# Recognition of a glycosyl transferase family 28 domain protein by a minibinder

The target is a glycosyl transferase family 28 C-terminal domain-containing protein from Rhodobacterales, or possibly one domain of it.

Target sequence: MLAVRGCVETAPEIAISEPDPELNFVRGYRNAADECQLVGETAFTVDFLDYAADLVACPTGSEAMASLMAETGALVITQTNSFSLFSIPYR

Starting minibinder: SEQFLYDLLERSMEEAGLSERKKRVARREVEEYKDKLFRIARVAIEKKLAQLAGLGLSPAEKEAIARAIVMAQAMKFMKFIIKRANEQ

Predicted structure:
């Protein structure tokens, strides 16, 4: 950690990226700090939803995206400007 | 309002020739996923009505569109349910 209180205005905080406008983030997918986010039902996402899968958005090119792909074997099914989306079957 | 879903399930299971064991699976799967069905249907309706907003649709026309979308989603949902029951 940088100096003591970590300067509020100058020290970076670990933060989840803001979604692109067509996405609605529900929660970190694998844990609360996961940059890959479970996405909810929106006008954009409704076309990609599967009744037996989670729809997940990762920042494109992030280490979080790479780890999700390695852990699940999932392939990108669509992209927004800043995120790549995956359909992850339950179990 | 959910009675149509259960009526559709019974017809779908009969048409698919499911065993009684597979029918029990199918009924359980419907209860597990029906809330997701209705969330998806609601968003699909909102999207369609927004796309058609410039046409000046009457309330009755909007309702007919909504019912058609719910039925189409329910039919897709039942294909998913039957497929899962047959795989078990």
């Amino acid at each position: 950690m940088l100096a003591v209180r970590g300067c509020v205005e100058t020290a970076p905080e670990i933060a989840i990226s803001e979604p692109d406008p067509e996405l609605n983030f529900v929660r970190g997918y694998r844990n609360a700090a996961d940059e890959c986010q479970l996405v909810g039902e929106t006008a954009f996402t409704v076309d990609f939803l599967d009744y037996a899968a989670d729809l997940v958005a990762c920042p494109t090119g992030s280490e979080a995206m790479a780890s999700l792909m390695a852990e699940t074997g999932a392939l990108v099914i669509t992209q927004t400007n800043s995120f790549s989306l995956f359909s992850i079957p339950y179990r | 309002s959910e009675q149509f879903l259960y009526d559709l399930l019974e017809r779908s299971m009969e048409e698919a020739g499911l065993s009684e064991r597979k029918k029990r699976v199918a009924r359980r799967e419907v209860e597990e996923y029906k809330d997701k069905l209705f969330r998806i249907a609601r968003v699909a309706i909102e999207k369609k009505l927004a796309q058609l907003a410039g046409l000046g649709l009457s309330p009755a026309e909007k309702e007919a569109i909504a019912r058609a979308i719910v039925m189409a989603q329910a039919m897709k949902f039942m294909k998913f349910i039957i497929k899962r029951a047959n795989e078990q």

Nothing here comes from measurement; every structure and every effect on binding is a prediction.

## Helix 2 against the target's loops

The first candidate carries K36→N in binder helix 2. The lysine hydrogen-bonds to the backbone of target D50, Y51 and A53, rests against Y51 and also hydrogen-bonds to Y90. Predicted affinity is far lower, and the starting design stays. No reliable binding pose emerges, but asparagine is probably too short to reach the lysine's partners.

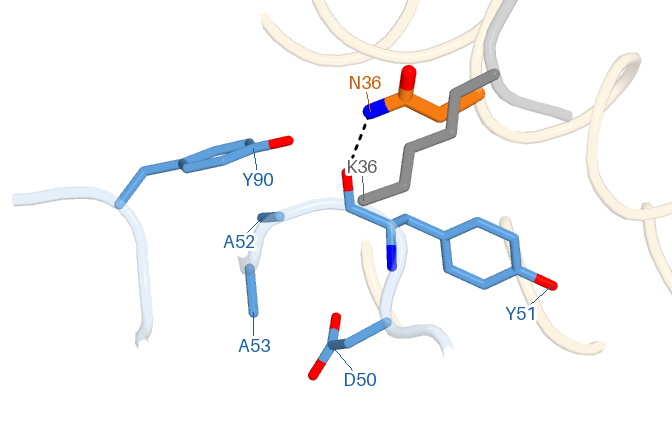
K36→N beside target D50, Y51, A52, A53 and Y90, with the old side chain gray, the new one orange and target residues blue. Only one of the repeated predictions is pictured each time, with dashes for its possible hydrogen bonds; some don't hold up in repeat predictions, and the text doesn't count them.

R39→I replaces a binder arginine that lies against target E41 and forms a salt bridge with it. This candidate ranks far lower than the start and cannot be placed on the target with confidence. Isoleucine has no charge to offer the glutamate, a likely cause of the loss.

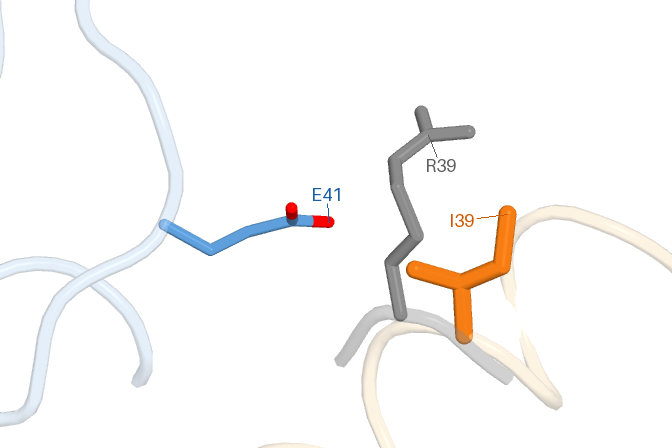
R39→I next to target E41.

The same arginine, the partner of target E41, is changed again in R39→P. The mutation is expected to reduce affinity sharply, and the modelled complex is uncertain. Proline also gives up the charge pair, and it may distort helix 2 because it has no backbone amide hydrogen.

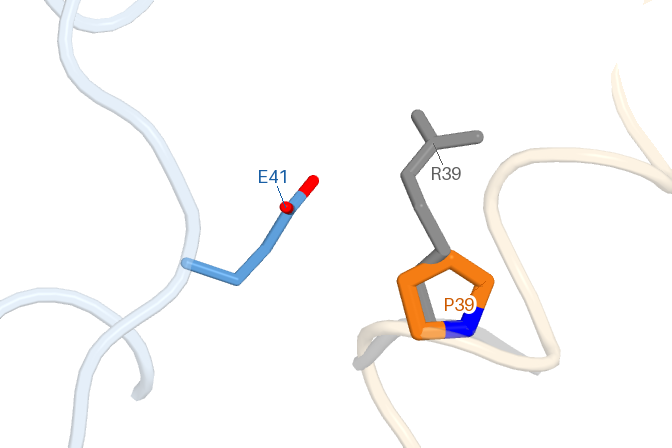
R39→P near target E41, with the candidate superimposed on the earlier design's pose.

V43→F enlarges a binder side chain that nestles among target E41, T42 and V46. The candidate is predicted to bind much more weakly. With no dependable pose to inspect, the simplest inference is that a space suited to valine cannot take an aromatic ring.

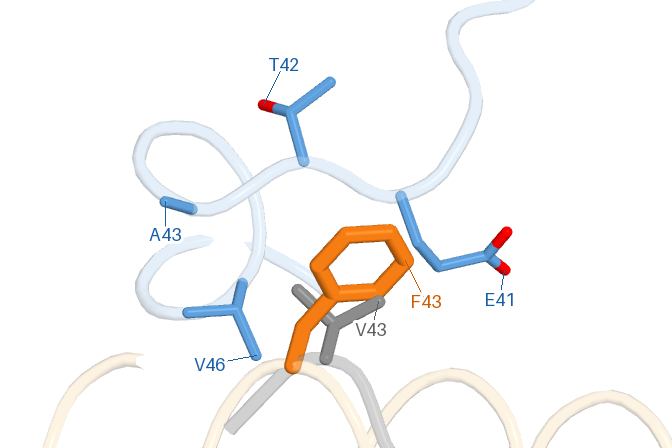
V43→F among target E41, T42, A43 and V46.

K36→L puts a hydrocarbon side chain in place of the binder lysine that bonds to the target's loop backbone and Y90. It ranks far below the start, and its position on the target is unresolved. Leucine could in principle lean on target Y51, but its side chain cannot donate hydrogen bonds. Together with the asparagine result, this suggests that the site needs both reach and a charged tip.

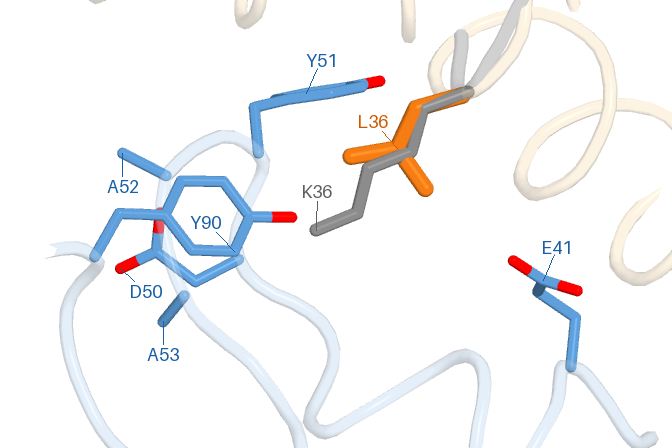
K36→L overlaid on the earlier design's pose, with target E41, D50, Y51, A52, A53 and Y90.

## Helix 2 near target Y90 and V46

Y33→H shrinks a binder ring that touches target Y51 and Y90. Predicted affinity is higher, making this the best design so far, and H33 is carried forward. The histidine keeps the contact with Y90 but leaves Y51, and binder K36 loses its hydrogen bond to the Y51 backbone. These losses do not explain the gain, though a smaller ring may fit more comfortably beside Y90.

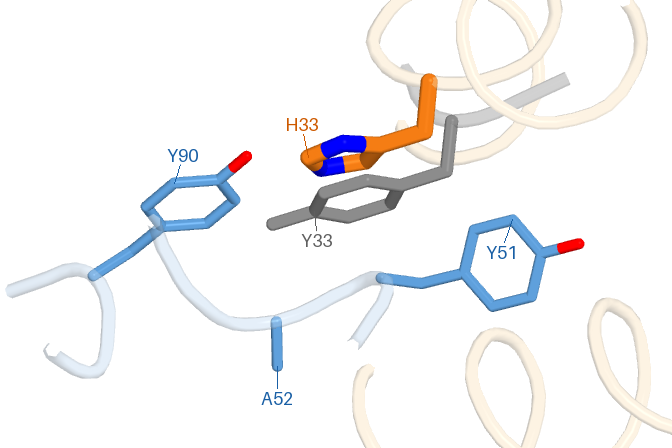
Y33→H with target Y51, A52 and Y90.

Binder A44 only grazes target V46, and A44→K gives it a long, charged side chain. The candidate ranks lower than the best design so far, so alanine stays. The lysine does make fuller contact with V46. Confining a flexible, charged residue beside a nonpolar one may cost more than that contact returns.

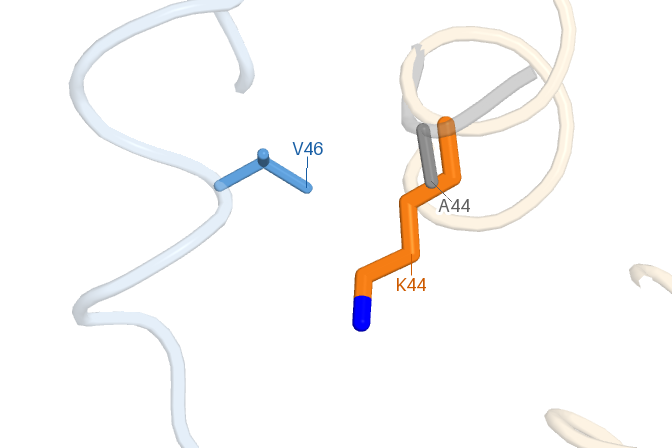
A44→K next to target V46.

The next candidate pairs A44→K, at the fringe of target V46, with A53→S, at a binder position that has no lasting contact with the target. It is predicted to bind more weakly, and neither mutation is kept. K44 again lies against V46, while binder S53 finds no steady partner. The serine evidently does not make up for the lysine.

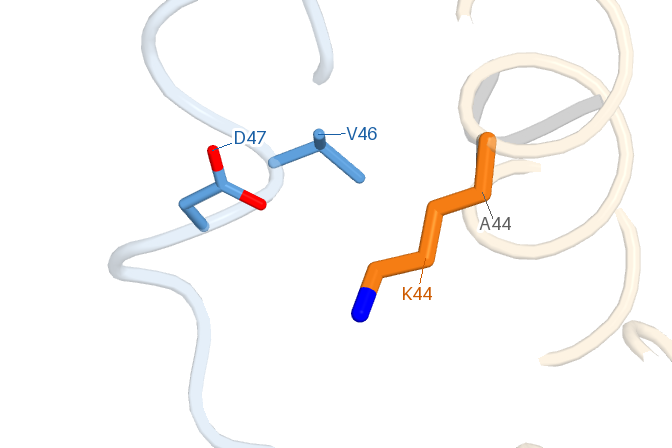
A44→K with target V46 and D47.

V43→K and K76→R come together. Binder V43 sits against target E41, T42 and V46, while binder K76, in helix 3, just brushes target Y51. Predicted affinity falls steeply, and no trustworthy pose results. Crowding at position 43 would agree with the phenylalanine result, but the effects of the two mutations cannot be separated.

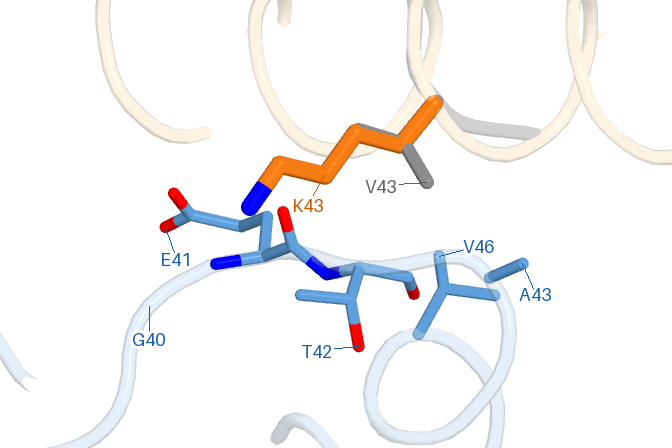
V43→K superimposed on the earlier design's pose, with target G40, E41, T42, A43 and V46.

## Helices 2 and 3 around target Y51 and V46

A53→S now accompanies Q73→E. Binder A53 has no steady partner on the target, whereas binder Q73 hydrogen-bonds to target Y51. The pair is expected to enhance affinity, and both mutations join H33 in the best design so far. E73 keeps the hydrogen bond, and S53 still makes no regular contact. A carboxylate may accept a stronger bond from the tyrosine hydroxyl than an amide does, although neither mutation is tested alone.

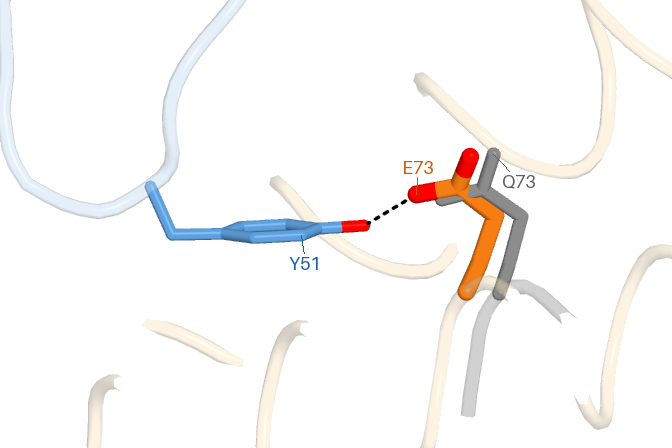
Q73→E beside target Y51.

I40→V trims a binder side chain lying against target L49 and Y51, and in the same candidate E73→G removes the carboxylate that bonds to Y51. The combination ranks far lower and is set aside. Its pose is uncertain. Thinner nonpolar packing, the missing hydrogen bond and a helix loosened by glycine could each contribute.

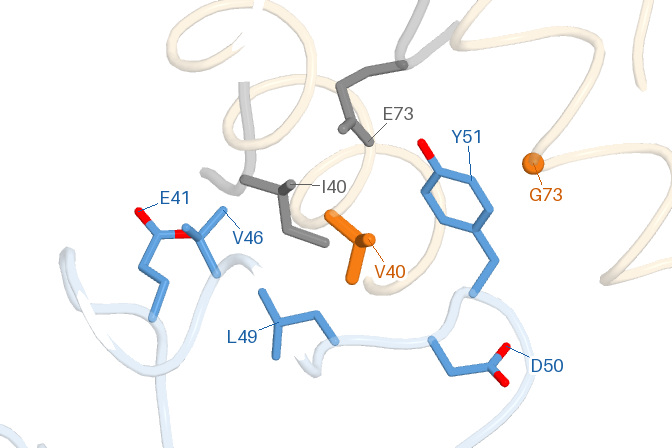
I40→V and E73→G with target E41, V46, L49, D50 and Y51.

A44→K returns, this time in the design carrying H33, S53 and E73, where the alanine still only skims target V46. Predicted affinity is lower. The lysine settles against V46, and binder I40 gains a contact there too. Added contact thus brings no predicted benefit in either background, perhaps because the lysine's charge is poorly accommodated.

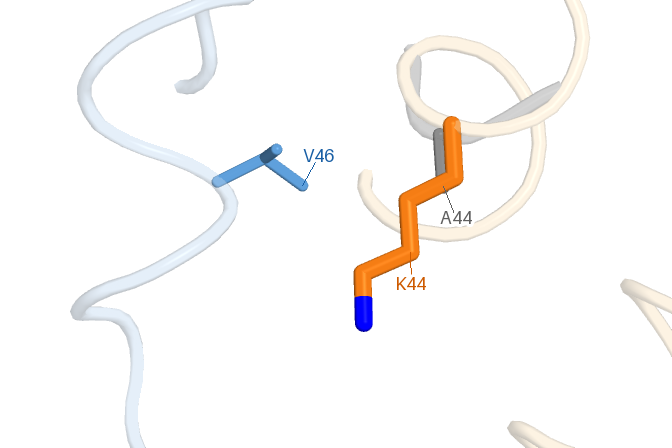
A44→K alongside target V46.

## The flanks at target A52 and D47

F80→T puts a small polar residue in binder helix 3, where phenylalanine rests on target Y51 and A52. This candidate is predicted to bind more tightly and becomes the best design so far. Threonine keeps both partners, and binder R84 now lies against target A52 and Y90. Removing the bulky ring plausibly lets the end of the helix engage the target more closely, so part of the benefit may come through a neighbour.

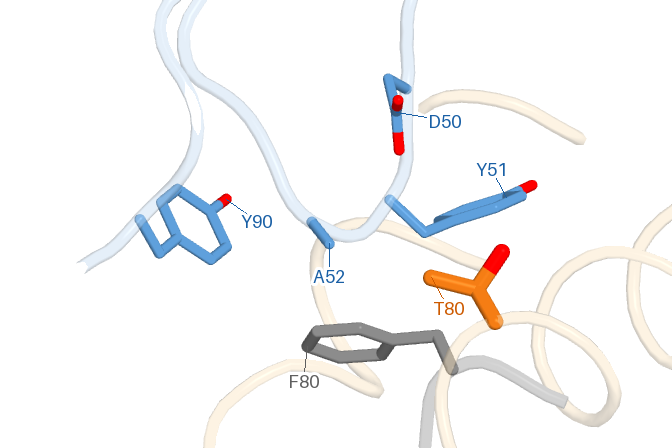
F80→T with target D50, Y51, A52 and Y90.

K47→Q is combined with T80→E. Binder K47 touches target A43, hydrogen-bonds to its backbone and forms a salt bridge with target D47; binder T80 contacts target Y51 and A52. The candidate ranks far lower, with no credible pose. Glutamine cannot keep the salt bridge, and glutamate brings negative charge toward an already acidic surface. Either or both could be responsible.

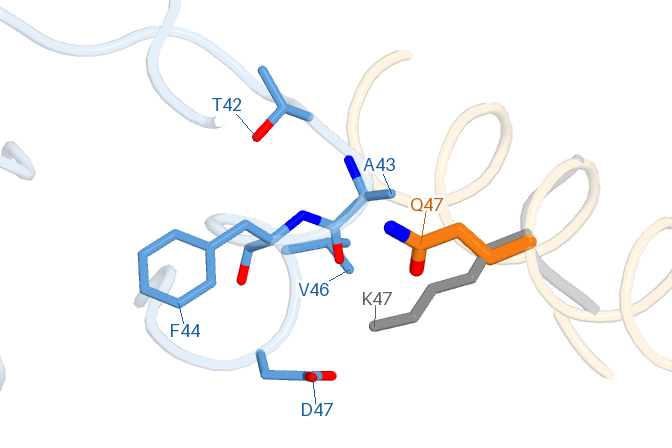
K47→Q overlaid on the earlier design's pose, with target T42, A43, F44, V46 and D47.

## The side chains surrounding target Y51

F77→Y adds a hydroxyl to a binder ring that presses against target Y51. The mutation is expected to reduce affinity greatly, and the binder's placement becomes unreliable. The ring probably occupies a snug, nonpolar space, where a hydroxyl would lack room or a hydrogen-bonding partner.

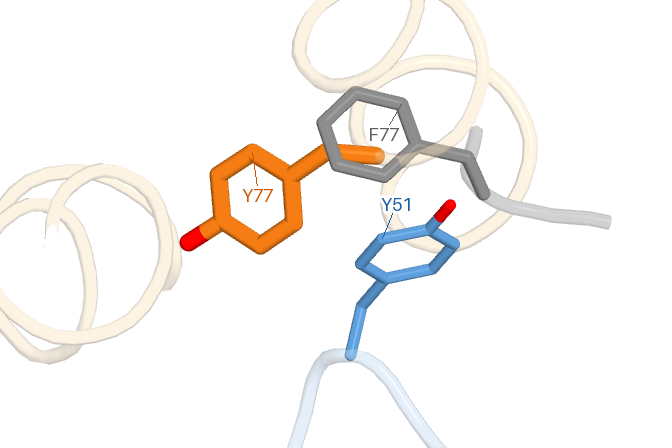
F77→Y next to target Y51.

In E73→N, a shorter, neutral amide replaces the binder glutamate that hydrogen-bonds to target Y51. The candidate is predicted to bind more weakly, so E73 remains. Asparagine still makes the bond, but binder K36 no longer rests against Y51. Glutamate's length and charge may hold the tyrosine in a better position for its other neighbours.

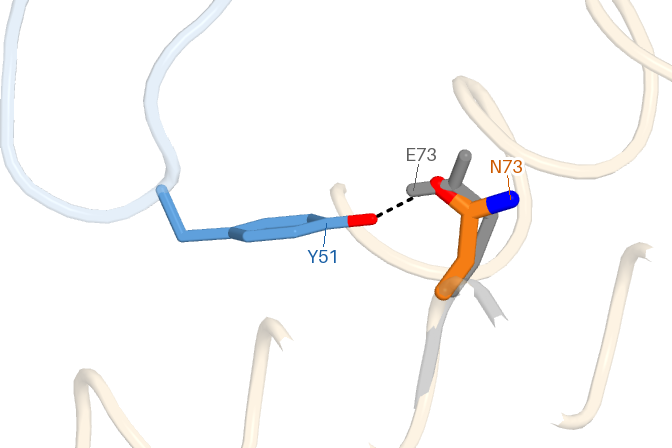
E73→N beside target Y51.

R39→Y and I40→V alter adjacent binder residues, the arginine paired with target E41 and the isoleucine against target L49 and Y51. Predicted affinity is much lower, and the complex is poorly defined. Loss of the salt bridge would fit the other mutations of R39, but the smaller valine may share the blame, since it is never tried alone.

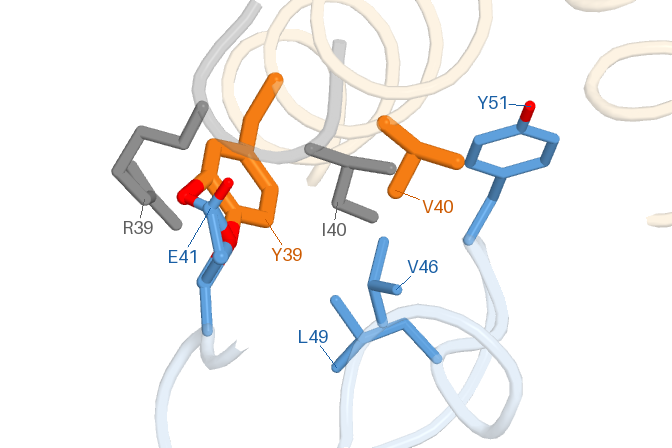
R39→Y and I40→V with target E41, V46, L49 and Y51.

F77→E exchanges the binder's aromatic contact with target Y51 for a carboxylate. It ranks far below the best design so far. The binder adopts a different pose, in which E77 has no persistent contact with the target. Burying a charge in the original arrangement is likely too costly, in keeping with the nonpolar site inferred from F77→Y.

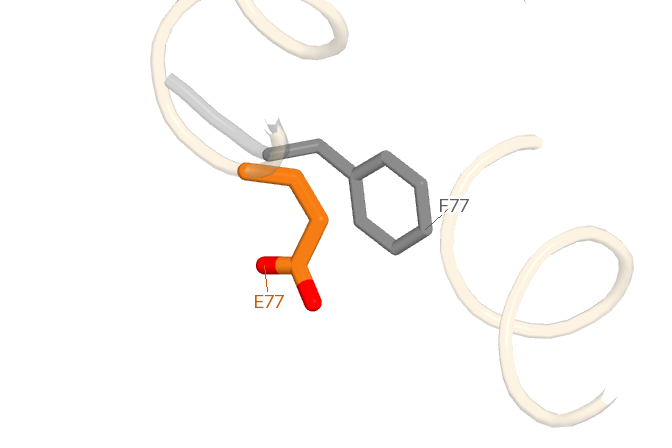
F77→E, with the earlier binder superimposed on the candidate's pose and no target residue near enough to draw.

I40→T keeps a branched side chain where the binder meets target L49 and Y51, but makes it smaller and polar. This candidate is predicted to bind far more weakly and is not kept. Here too the binder sits differently, leaving T40 without a steady partner. The original pose seems to depend on isoleucine's nonpolar bulk.

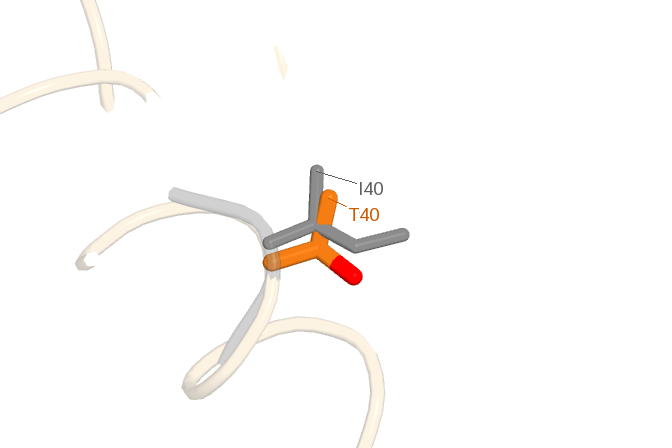
I40→T, with the earlier binder overlaid on the candidate's pose and no target residue within drawing range.

## The interface as a whole

The best design overall carries Y33→H, A53→S, Q73→E and F80→T. It ranks far higher than the start, and its interface is predicted with confidence.

Final minibinder: SEQFLYDLLERSMEEAGLSERKKRVARREVEEHKDKLFRIARVAIEKKLAQLSGLGLSPAEKEAIARAIVMAEAMKFMKTIIKRANEQ

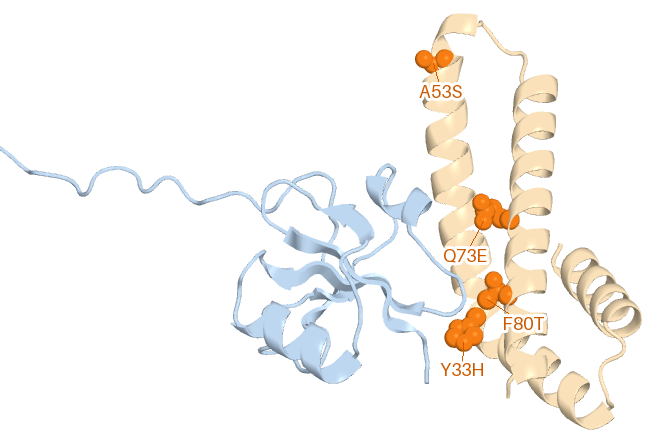
The whole final complex, with the target pale blue, the binder pale orange and side chains that differ from the start as orange spheres.

The predictions favor a binder that surrounds target Y51. Binder L37, I40 and F77 supply nonpolar contact, with I40 also covering target L49, while position 73 supplies a hydrogen bond, for which glutamate ranks above asparagine. Long, positive side chains serve the polar sites: binder K36 bonds to target Y90 and the backbone of target D50 and A53, binder R39 pairs with target E41, and binder K47 with target D47. The case for K47 is less direct, as it changes only alongside another mutation.

Elsewhere the predictions favor modest size. Valine at binder position 43 fits against target E41, T42 and V46, and histidine at 33 meets target Y90. Threonine at 80 keeps contact with target Y51 and A52 while binder R84 reaches A52 and Y90.

The changes to avoid in the binder, on these predictions, are neutral replacements for K36 or R39, a small polar residue at 40, a bulky ring at 43, lysine at 44, and a hydroxyl or negative charge at 77.